Biochemist: The target is a DNA helicase from Piscirickettsia, possibly a single domain of it: MSKIKSLKPFVHEITVDVQFSKKQAMHIRKLGQNLDLRVITPKAMVRLGEQLFTAKLISAIDLMSLLQPGFNQNYGEVAAQMGMQLKQPPALMNAIQFYYESWQKKIRQKDVNSQQKLLARREYHLMLALQKSLGLPVDGKMIQAKKTVIEDL

The starting design is a 90-residue minibinder: SYAFIFAILFYILIFVARRERSKDPADKKFADDVINEFFEELKAQLKKVTDKKDKKAVKKELKKNVKAMKKKFPSEHLDELLEIIDEYLA

A model of the two together, with the target as the first chain:
């Protein structure tokens, strides 16, 4: 017997804990059947995020996190108009490592407030929870799914 | 700092542009759902701006970006966004 927990929207407070129920994890596994977050393209991250949001498995704030790697390729003109600068992600990336490093960088920055640090930590924990739901390891090594991810581009 | 507020604004503007370019009703609904959730988060974040000088500075910069987008993509969402900014940073 499993306990079902819903993922609540990020309206007033940032929580760092990201957990999916068994039913939610099975749904995520179906949506991401051929995906591995250790070897994924920014485009595939965007598609996954949109599918998860449509399925009401994640909030818009979590969607924002999944859109970040594809940002310059899909939204660079709008970002430039707003004065934002974003690094270009590689064509294939380890998204788990990407958000771990992003979080580690922000906790070392003195001009980053606690809310921004909590969001960065949540983004990393979201990657871990998604990868666990896909039934895959979270280590930094690239594994056998890379050809399948490329074809989904 | 107010970087999170501007990140939320940025994604609102992205999804407004996507919504207005789209010819697919399902894609328009997807964008509307995203925009509406970001409106609620923006309201919550703007309430945290309590310093009078910060309210004025944040309001000015937010409205500058929204007005620039309105020139490219007239939208009821952008009108509503300006109302939210005026109300919550009054």
């Amino acid at each position: 017997m499993s306990k079902i927990k819903s993922l609540k929207p990020f309206v007033h407070e940032i929580t760092v804990d990201v957990q999916f129920s068994k039913k939610q994890a099975m749904h995520i596994r179906k949506l991401g059947q051929n995906l591995d977050l250790r070897v994924i393209t920014p485009k595939a991250m965007v598609r996954l995020g949109e599918q998860l949001f449509t399925a009401k498995l994640i909030s818009a704030i979590d969607l924002m996190s999944l859109l970040q790697p594809g940002f310059n390729q899909n939204y660079g003109e709008v970002a430039a108009q707003m004065g934002m600068q974003l690094k270009q992600p590689p064509a294939l990336m380890n998204a788990i490592q990407f958000y771990y490093e992003s979080w580690q960088k922000k906790i070392r920055q003195k001009d980053v407030n606690s809310q921004q640090k909590l969001l960065a930590r949540r983004e990393y924990h979201l990657m871990l929870a998604l990868q666990k739901s896909l039934g895959l390891p979270v280590d930094g090594k690239m594994i056998q799914a890379k050809k399948t991810v490329i074809e989904d581009l | 700092s107010y970087a999170f507020i501007f990140a939320i604004l940025f994604y609102i503007l992205i999804f407004v542009a996507r919504r207005e370019r789209s010819k697919d009703p399902a894609d328009k609904k997807f964008a509307d759902d995203v925009i509406n959730e970001f409106f609620e988060e923006l309201k919550a974040q703007l309430k945290k701006v309590t310093d009078k000088k910060d309210k004025k500075a944040v309001k000015k910069e937010l409205k500058k970006n929204v007005k620039a987008m309105k020139k490219k993509f007239p939208s009821e969402h952008l009108d509503e966004l300006l109302e939210i900014i005026d109300e919550y940073l009054a």

How does it sit on the target?

Structural biologist: All the structures and binding outcomes we discuss are computed, not measured. The binder's first helix lies along a largely hydrophobic surface that includes the target's Met64, Leu67, Phe71, Tyr75 and Met82. Its second helix runs from the target's Phe53, past Ala60 and Ile61, to the loop bearing Val11 and His12.

Biochemist: The first trial is I14A. The binder's Ile14, in the first helix, rests against the target's Phe71, Tyr75 and Val78. Does alanine make the binder less effective?

Structural biologist: No, it is predicted to be more effective, and this becomes the current lead. Ala14 touches only Tyr75, while the binder's Leu13 and Ala17 pick up the target's Val78 and Asn74. Other neighboring contacts disappear, so the smaller side chain may let the helix settle differently.

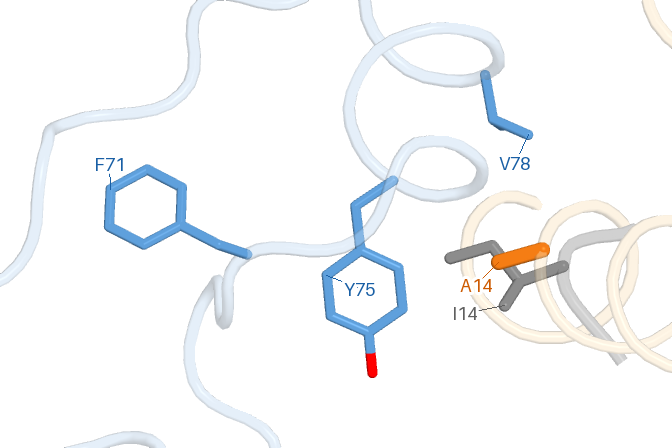
I14A beside the target's Phe71, Tyr75 and Val78, with the old side chain gray, the new one orange and target residues blue. Only one of the repeated predictions is pictured each time, with dashes for its possible hydrogen bonds; the text follows the consensus of the predictions, so the two can differ.

Biochemist: In the binder's second helix, Phe38 meets the target's Ala60 and Met64. With F38L, would the binder hold on more firmly?

Structural biologist: Yes, more firmly in the prediction, so the mutation is kept. Leu38 retains both partners, and the binder's Phe4 shifts from the target's Met64 to Ile61, while its Ile8 gains both. Leucine probably leaves room for the first helix to share this patch.

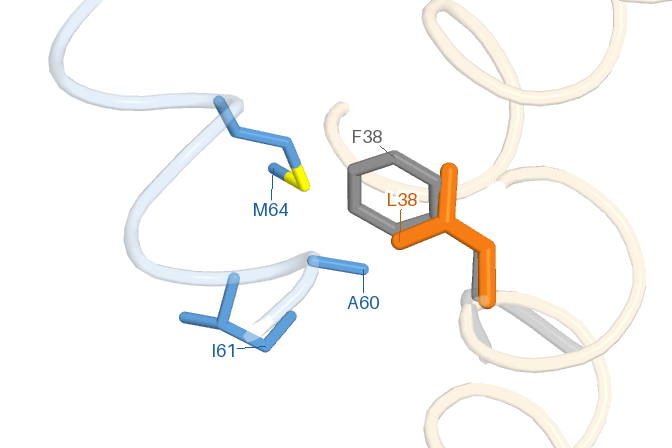
F38L with the target's Ala60, Ile61 and Met64.

Biochemist: Phe73, in a binder loop, only grazes the target's Glu77. Should F73Y be considered a downgrade?

Structural biologist: No, it is predicted to be a lateral move, and the current lead stands. The added hydroxyl hydrogen-bonds to Glu77, but at the interface's edge that may merely replace a bond to water.

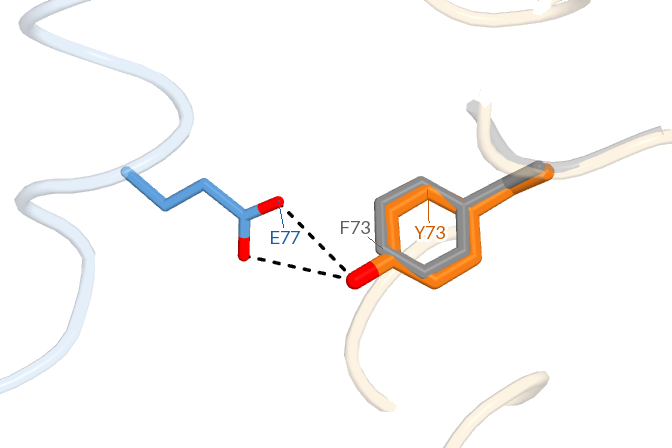
F73Y beside the target's Glu77.

Biochemist: The binder's Ala14 touches the target's Tyr75. Does A14Q make binding less effective?

Structural biologist: No, it is modelled as about equally effective, so alanine stays. Gln14 reaches the target's Val78 as well as Tyr75. Since a longer side chain is tolerated, isoleucine's drawback may be its branching near the backbone more than its size.

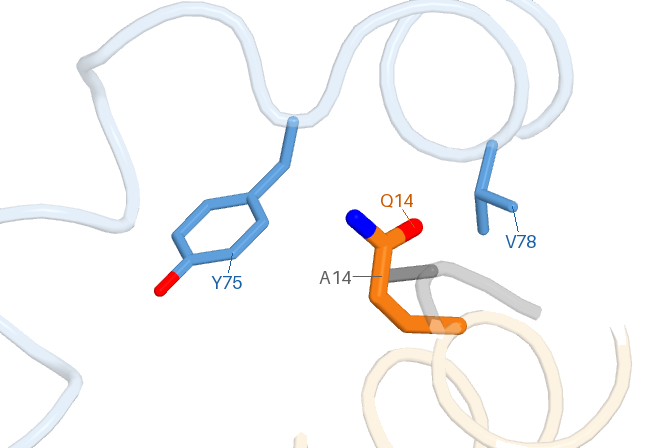
A14Q with the target's Tyr75 and Val78.

Biochemist: On the first helix, Leu13 leans on the target's Met82, and Ala17 brushes its Val78. Would L13R and A17R together give a firmer hold?

Structural biologist: No, the predicted hold is weaker, and neither is kept. Arg13 contacts Val78 and Met82 and hydrogen-bonds to the target's Gln81, while Arg17 forms a salt bridge with its Glu77. However, the binder's Ile8 and Met69 lose hydrophobic contacts. Placing charges beside a nonpolar patch may cost more than the new bonds return, though neither mutation can be blamed alone.

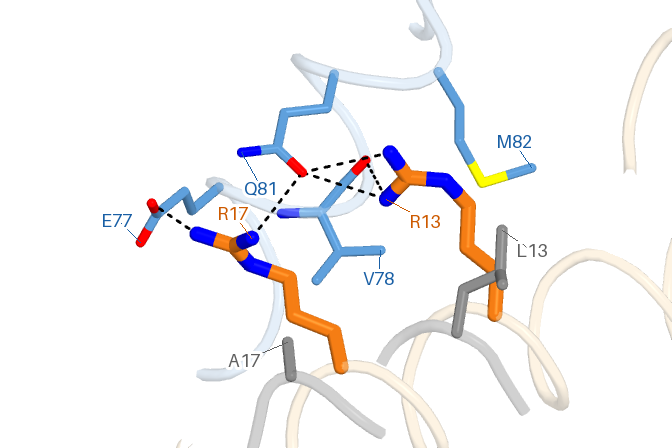
L13R and A17R with the target's Glu77, Val78, Gln81 and Met82.

Biochemist: Phe10, also on the first helix, nestles among the target's Phe71, Tyr75, Val78, Ala79, Met82 and Met84. Is F10T a step down from the current lead?

Structural biologist: No, it is computed to be essentially level, and is not carried forward. Thr10 keeps only Phe71, Met82 and Met84, suggesting that the ring's extensive contacts bring little net benefit.

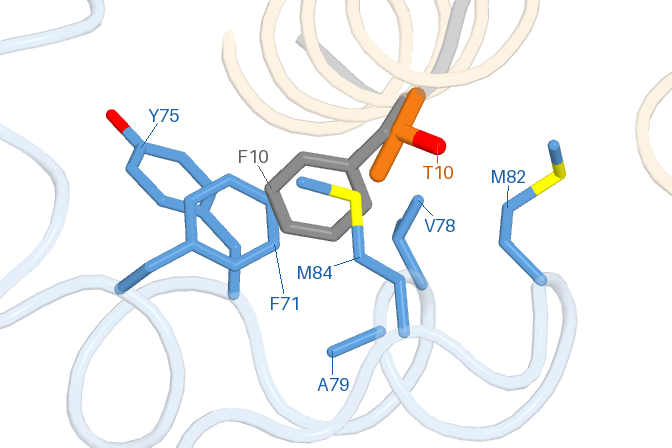
F10T among the target's Phe71, Tyr75, Val78, Ala79, Met82 and Met84.

Biochemist: The second helix's Glu37 lies against the target's Phe53 and Ala60 and hydrogen-bonds to the Ala60 backbone. Does E37Y render the binder less effective?

Structural biologist: Yes, less effective by prediction, so glutamate stays. Tyr37 touches the target's Ser59 and Ala60 but gives up Phe53 and the hydrogen bond. A carboxylate suits exposed backbone amides at the start of a helix, where Ala60 sits, and tyrosine probably cannot fill that role.

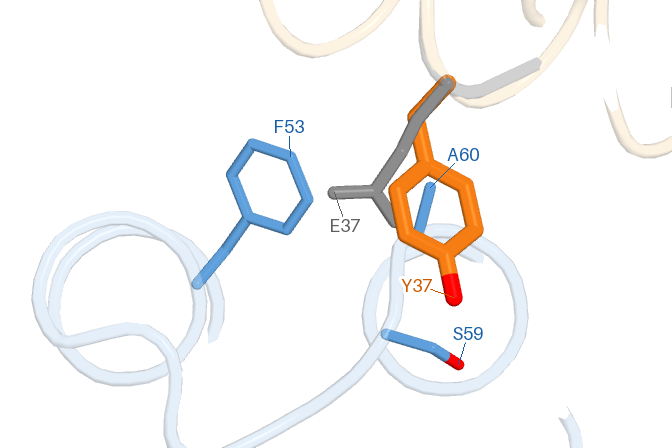
E37Y with the target's Phe53, Ser59 and Ala60.

Biochemist: A turn away, the binder's Asp33 also touches the target's Phe53. Would D33A tighten the hold?

Structural biologist: No, the expected hold is about the same, and the current lead is unchanged. Ala33 still meets Phe53, so that contact seems not to need a charge.

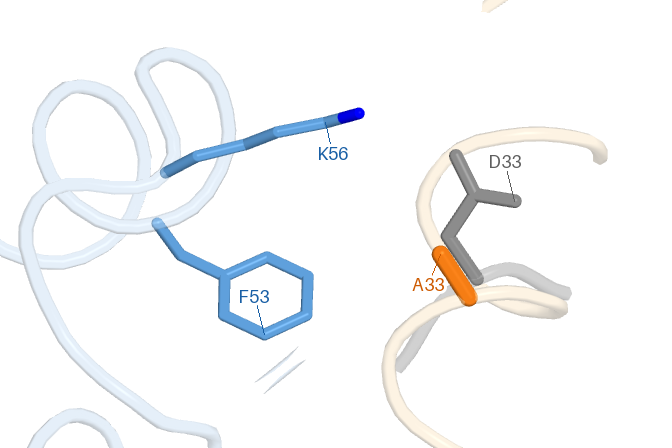
D33A near the target's Phe53 and Lys56.

Biochemist: Arg18, on the first helix, forms a salt bridge with the target's Glu50. Should we count R18Y as a downgrade?

Structural biologist: Yes, a predicted downgrade, so arginine remains. Tyr18 rests on the target's Tyr75 instead, and the binder's Leu9 and Phe10 shed some contacts. A neutral ring likely cannot compensate for the lost charge pair.

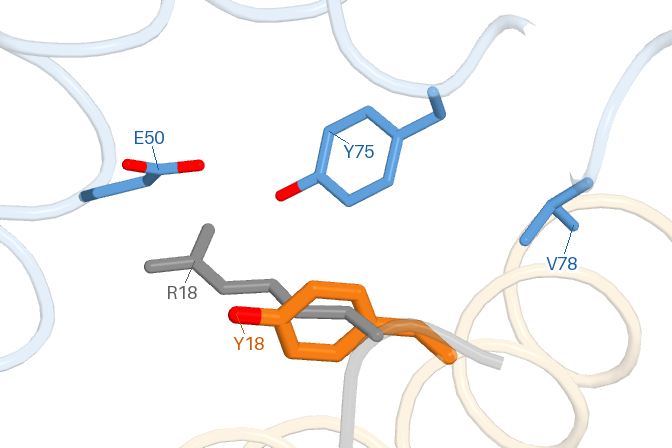
R18Y with the target's Glu50, Tyr75 and Val78.

Biochemist: The binder's Leu38 sits against the target's Ala60 and Met64. Does L38V leave it less effective?

Structural biologist: Yes, predicted binding is weaker, and leucine is retained. Val38 reaches only Met64, and the binder's Phe4 and Ile8 both lose the target's Ile61. With phenylalanine also behind leucine, this spot appears to need an intermediate size, valine being too short and less suited to a helix.

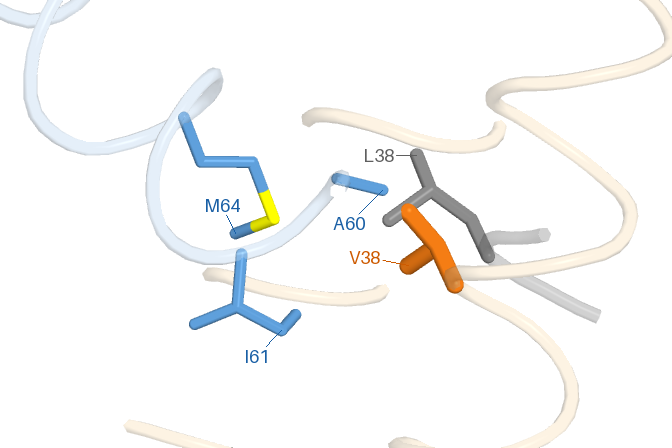
L38V with the target's Ala60, Ile61 and Met64.

Biochemist: The next trial pairs F10A with A17T. The binder's Phe10 spans the target patch from Phe71 to Met84, while Ala17 just skims the target's Val78. Would this pair hold on more firmly?

Structural biologist: Yes, more firmly as modelled, and both join the current lead. Ala10 keeps just Met82 and Met84, and Thr17 still hardly reaches Val78. The binder's Phe6 gains Met82, and its Tyr11 gains a hydrogen bond to the target's Gln68 backbone. Removing the ring may help these neighbors seat, but neither mutation is tested alone, so the credit cannot be divided.

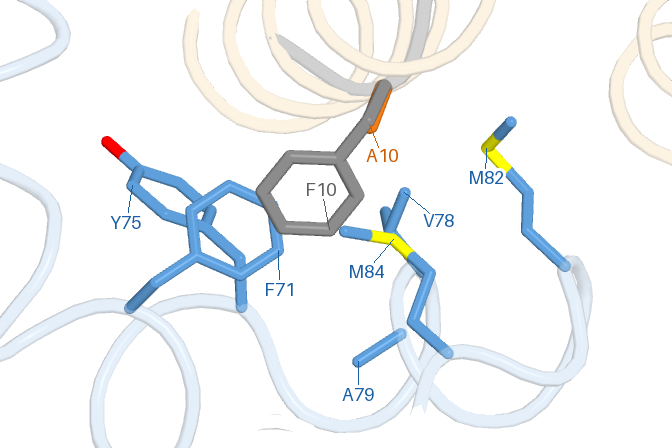
F10A among the target's Phe71, Tyr75, Val78, Ala79, Met82 and Met84.

Biochemist: The first helix's Phe15 contacts the target's Leu67. Is F15S a downgrade?

Structural biologist: No, the prediction is a sideways move, and the current lead stays. Ser15 has no consistent partner on the target, and the binder's Arg18 loses a hydrogen bond to the target's Tyr75. The contacts don't explain why these losses are tolerated.

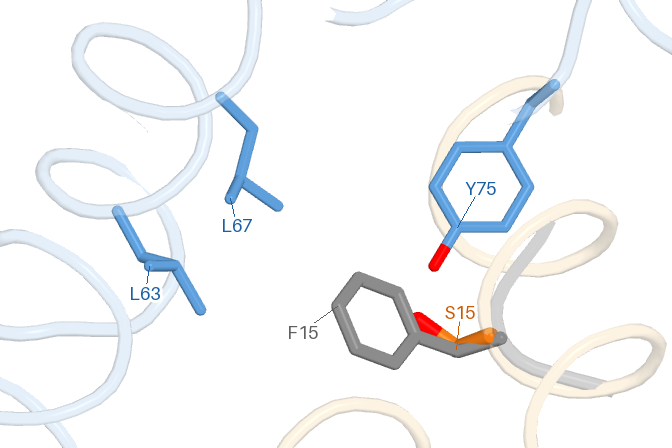
F15S near the target's Leu63, Leu67 and Tyr75.

Biochemist: Tyr11, on the same helix, lies against the target's Met64, Leu67 and Phe71 and hydrogen-bonds to the backbones of Met64 and Gln68. Does Y11Q make the binder less effective?

Structural biologist: Yes, it is computed to be less effective and is dropped. Gln11 touches the target's Met64 and Tyr75 and bonds to the Leu67 backbone, but both original hydrogen bonds and the Phe71 contact are gone. A flexible amide is probably a poor substitute for a ring on this hydrophobic surface.

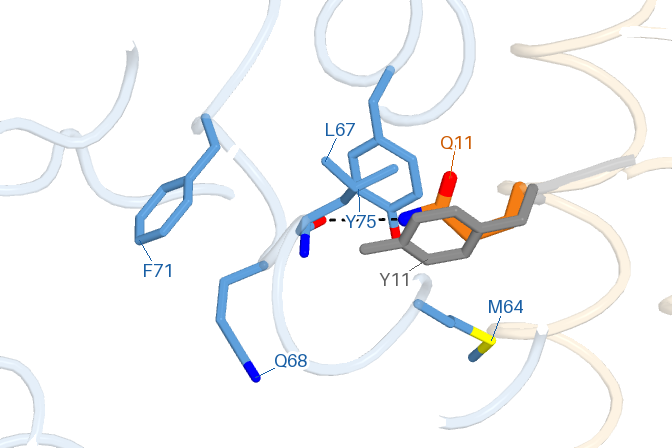
Y11Q with the target's Met64, Leu67, Gln68, Phe71 and Tyr75.

Biochemist: Starting from that same tyrosine, with its packing and backbone bonds, would Y11W grip more firmly?

Structural biologist: No, less firmly in the prediction, so tyrosine stays. Trp11 contacts the target's Met64, Leu67, Pro69 and Tyr75 but makes neither backbone bond, and the binder's Phe4 and Ile8 lose some packing. Together with glutamine, this suggests the site favors tyrosine's particular combination of ring and hydroxyl.

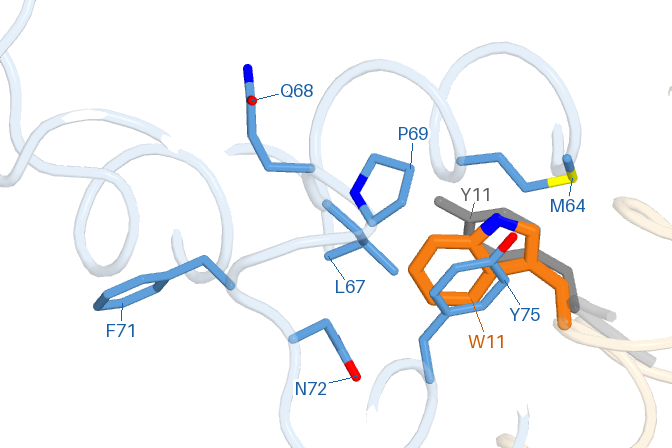
Y11W with the target's Met64, Leu67, Gln68, Pro69, Phe71 and Tyr75.

Biochemist: Val34, on the second helix, meets the target's Phe53 and Leu63. Should V34M be considered a step down?

Structural biologist: No, predicted binding is essentially unchanged, and valine is kept. Met34 holds both partners and adds the target's Ala60, while the binder's Glu41 loses the target's Phe10. Either hydrophobic side chain seems adequate.

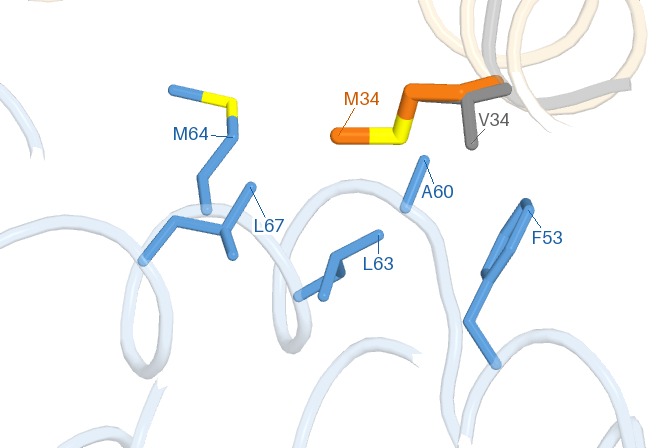
V34M with the target's Phe53, Ala60, Leu63, Met64 and Leu67.

Biochemist: Which design is best overall?

Structural biologist: The one carrying I14A, F38L, F10A and A17T, which is predicted to bind far better than the start: SYAFIFAILAYILAFVTRRERSKDPADKKFADDVINELFEELKAQLKKVTDKKDKKAVKKELKKNVKAMKKKFPSEHLDELLEIIDEYLA

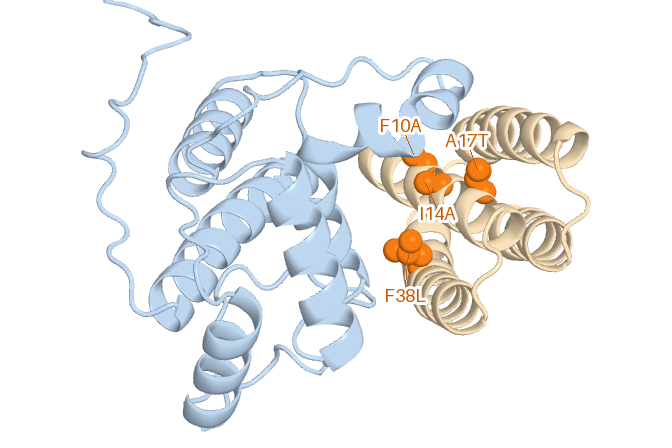
The final complex, with the target pale blue, the binder pale orange and side chains that differ from the start as orange spheres.

Biochemist: So what does this target want from a binder?

Structural biologist: The predictions favor well-placed polar groups around a snug hydrophobic interface. On the binder, that means Tyr11 to cover the target's Met64, Leu67 and Phe71 while bonding to its backbone, Arg18 to pair with the target's Glu50, and Glu37 to meet the target's backbone at Ala60. Binder position 38 does best with a medium hydrophobic side chain, leucine over phenylalanine or valine. Position 14 favors alanine or glutamine over isoleucine, and alanine at 10 does well together with threonine at 17. Positions 15, 33, 34 and 73 tolerate the replacements tried.

The predictions argue against trading those polar anchors for bulky rings, putting glutamine at 11, or placing arginines at both 13 and 17. On this surface, they appear to reward fit more than added contact.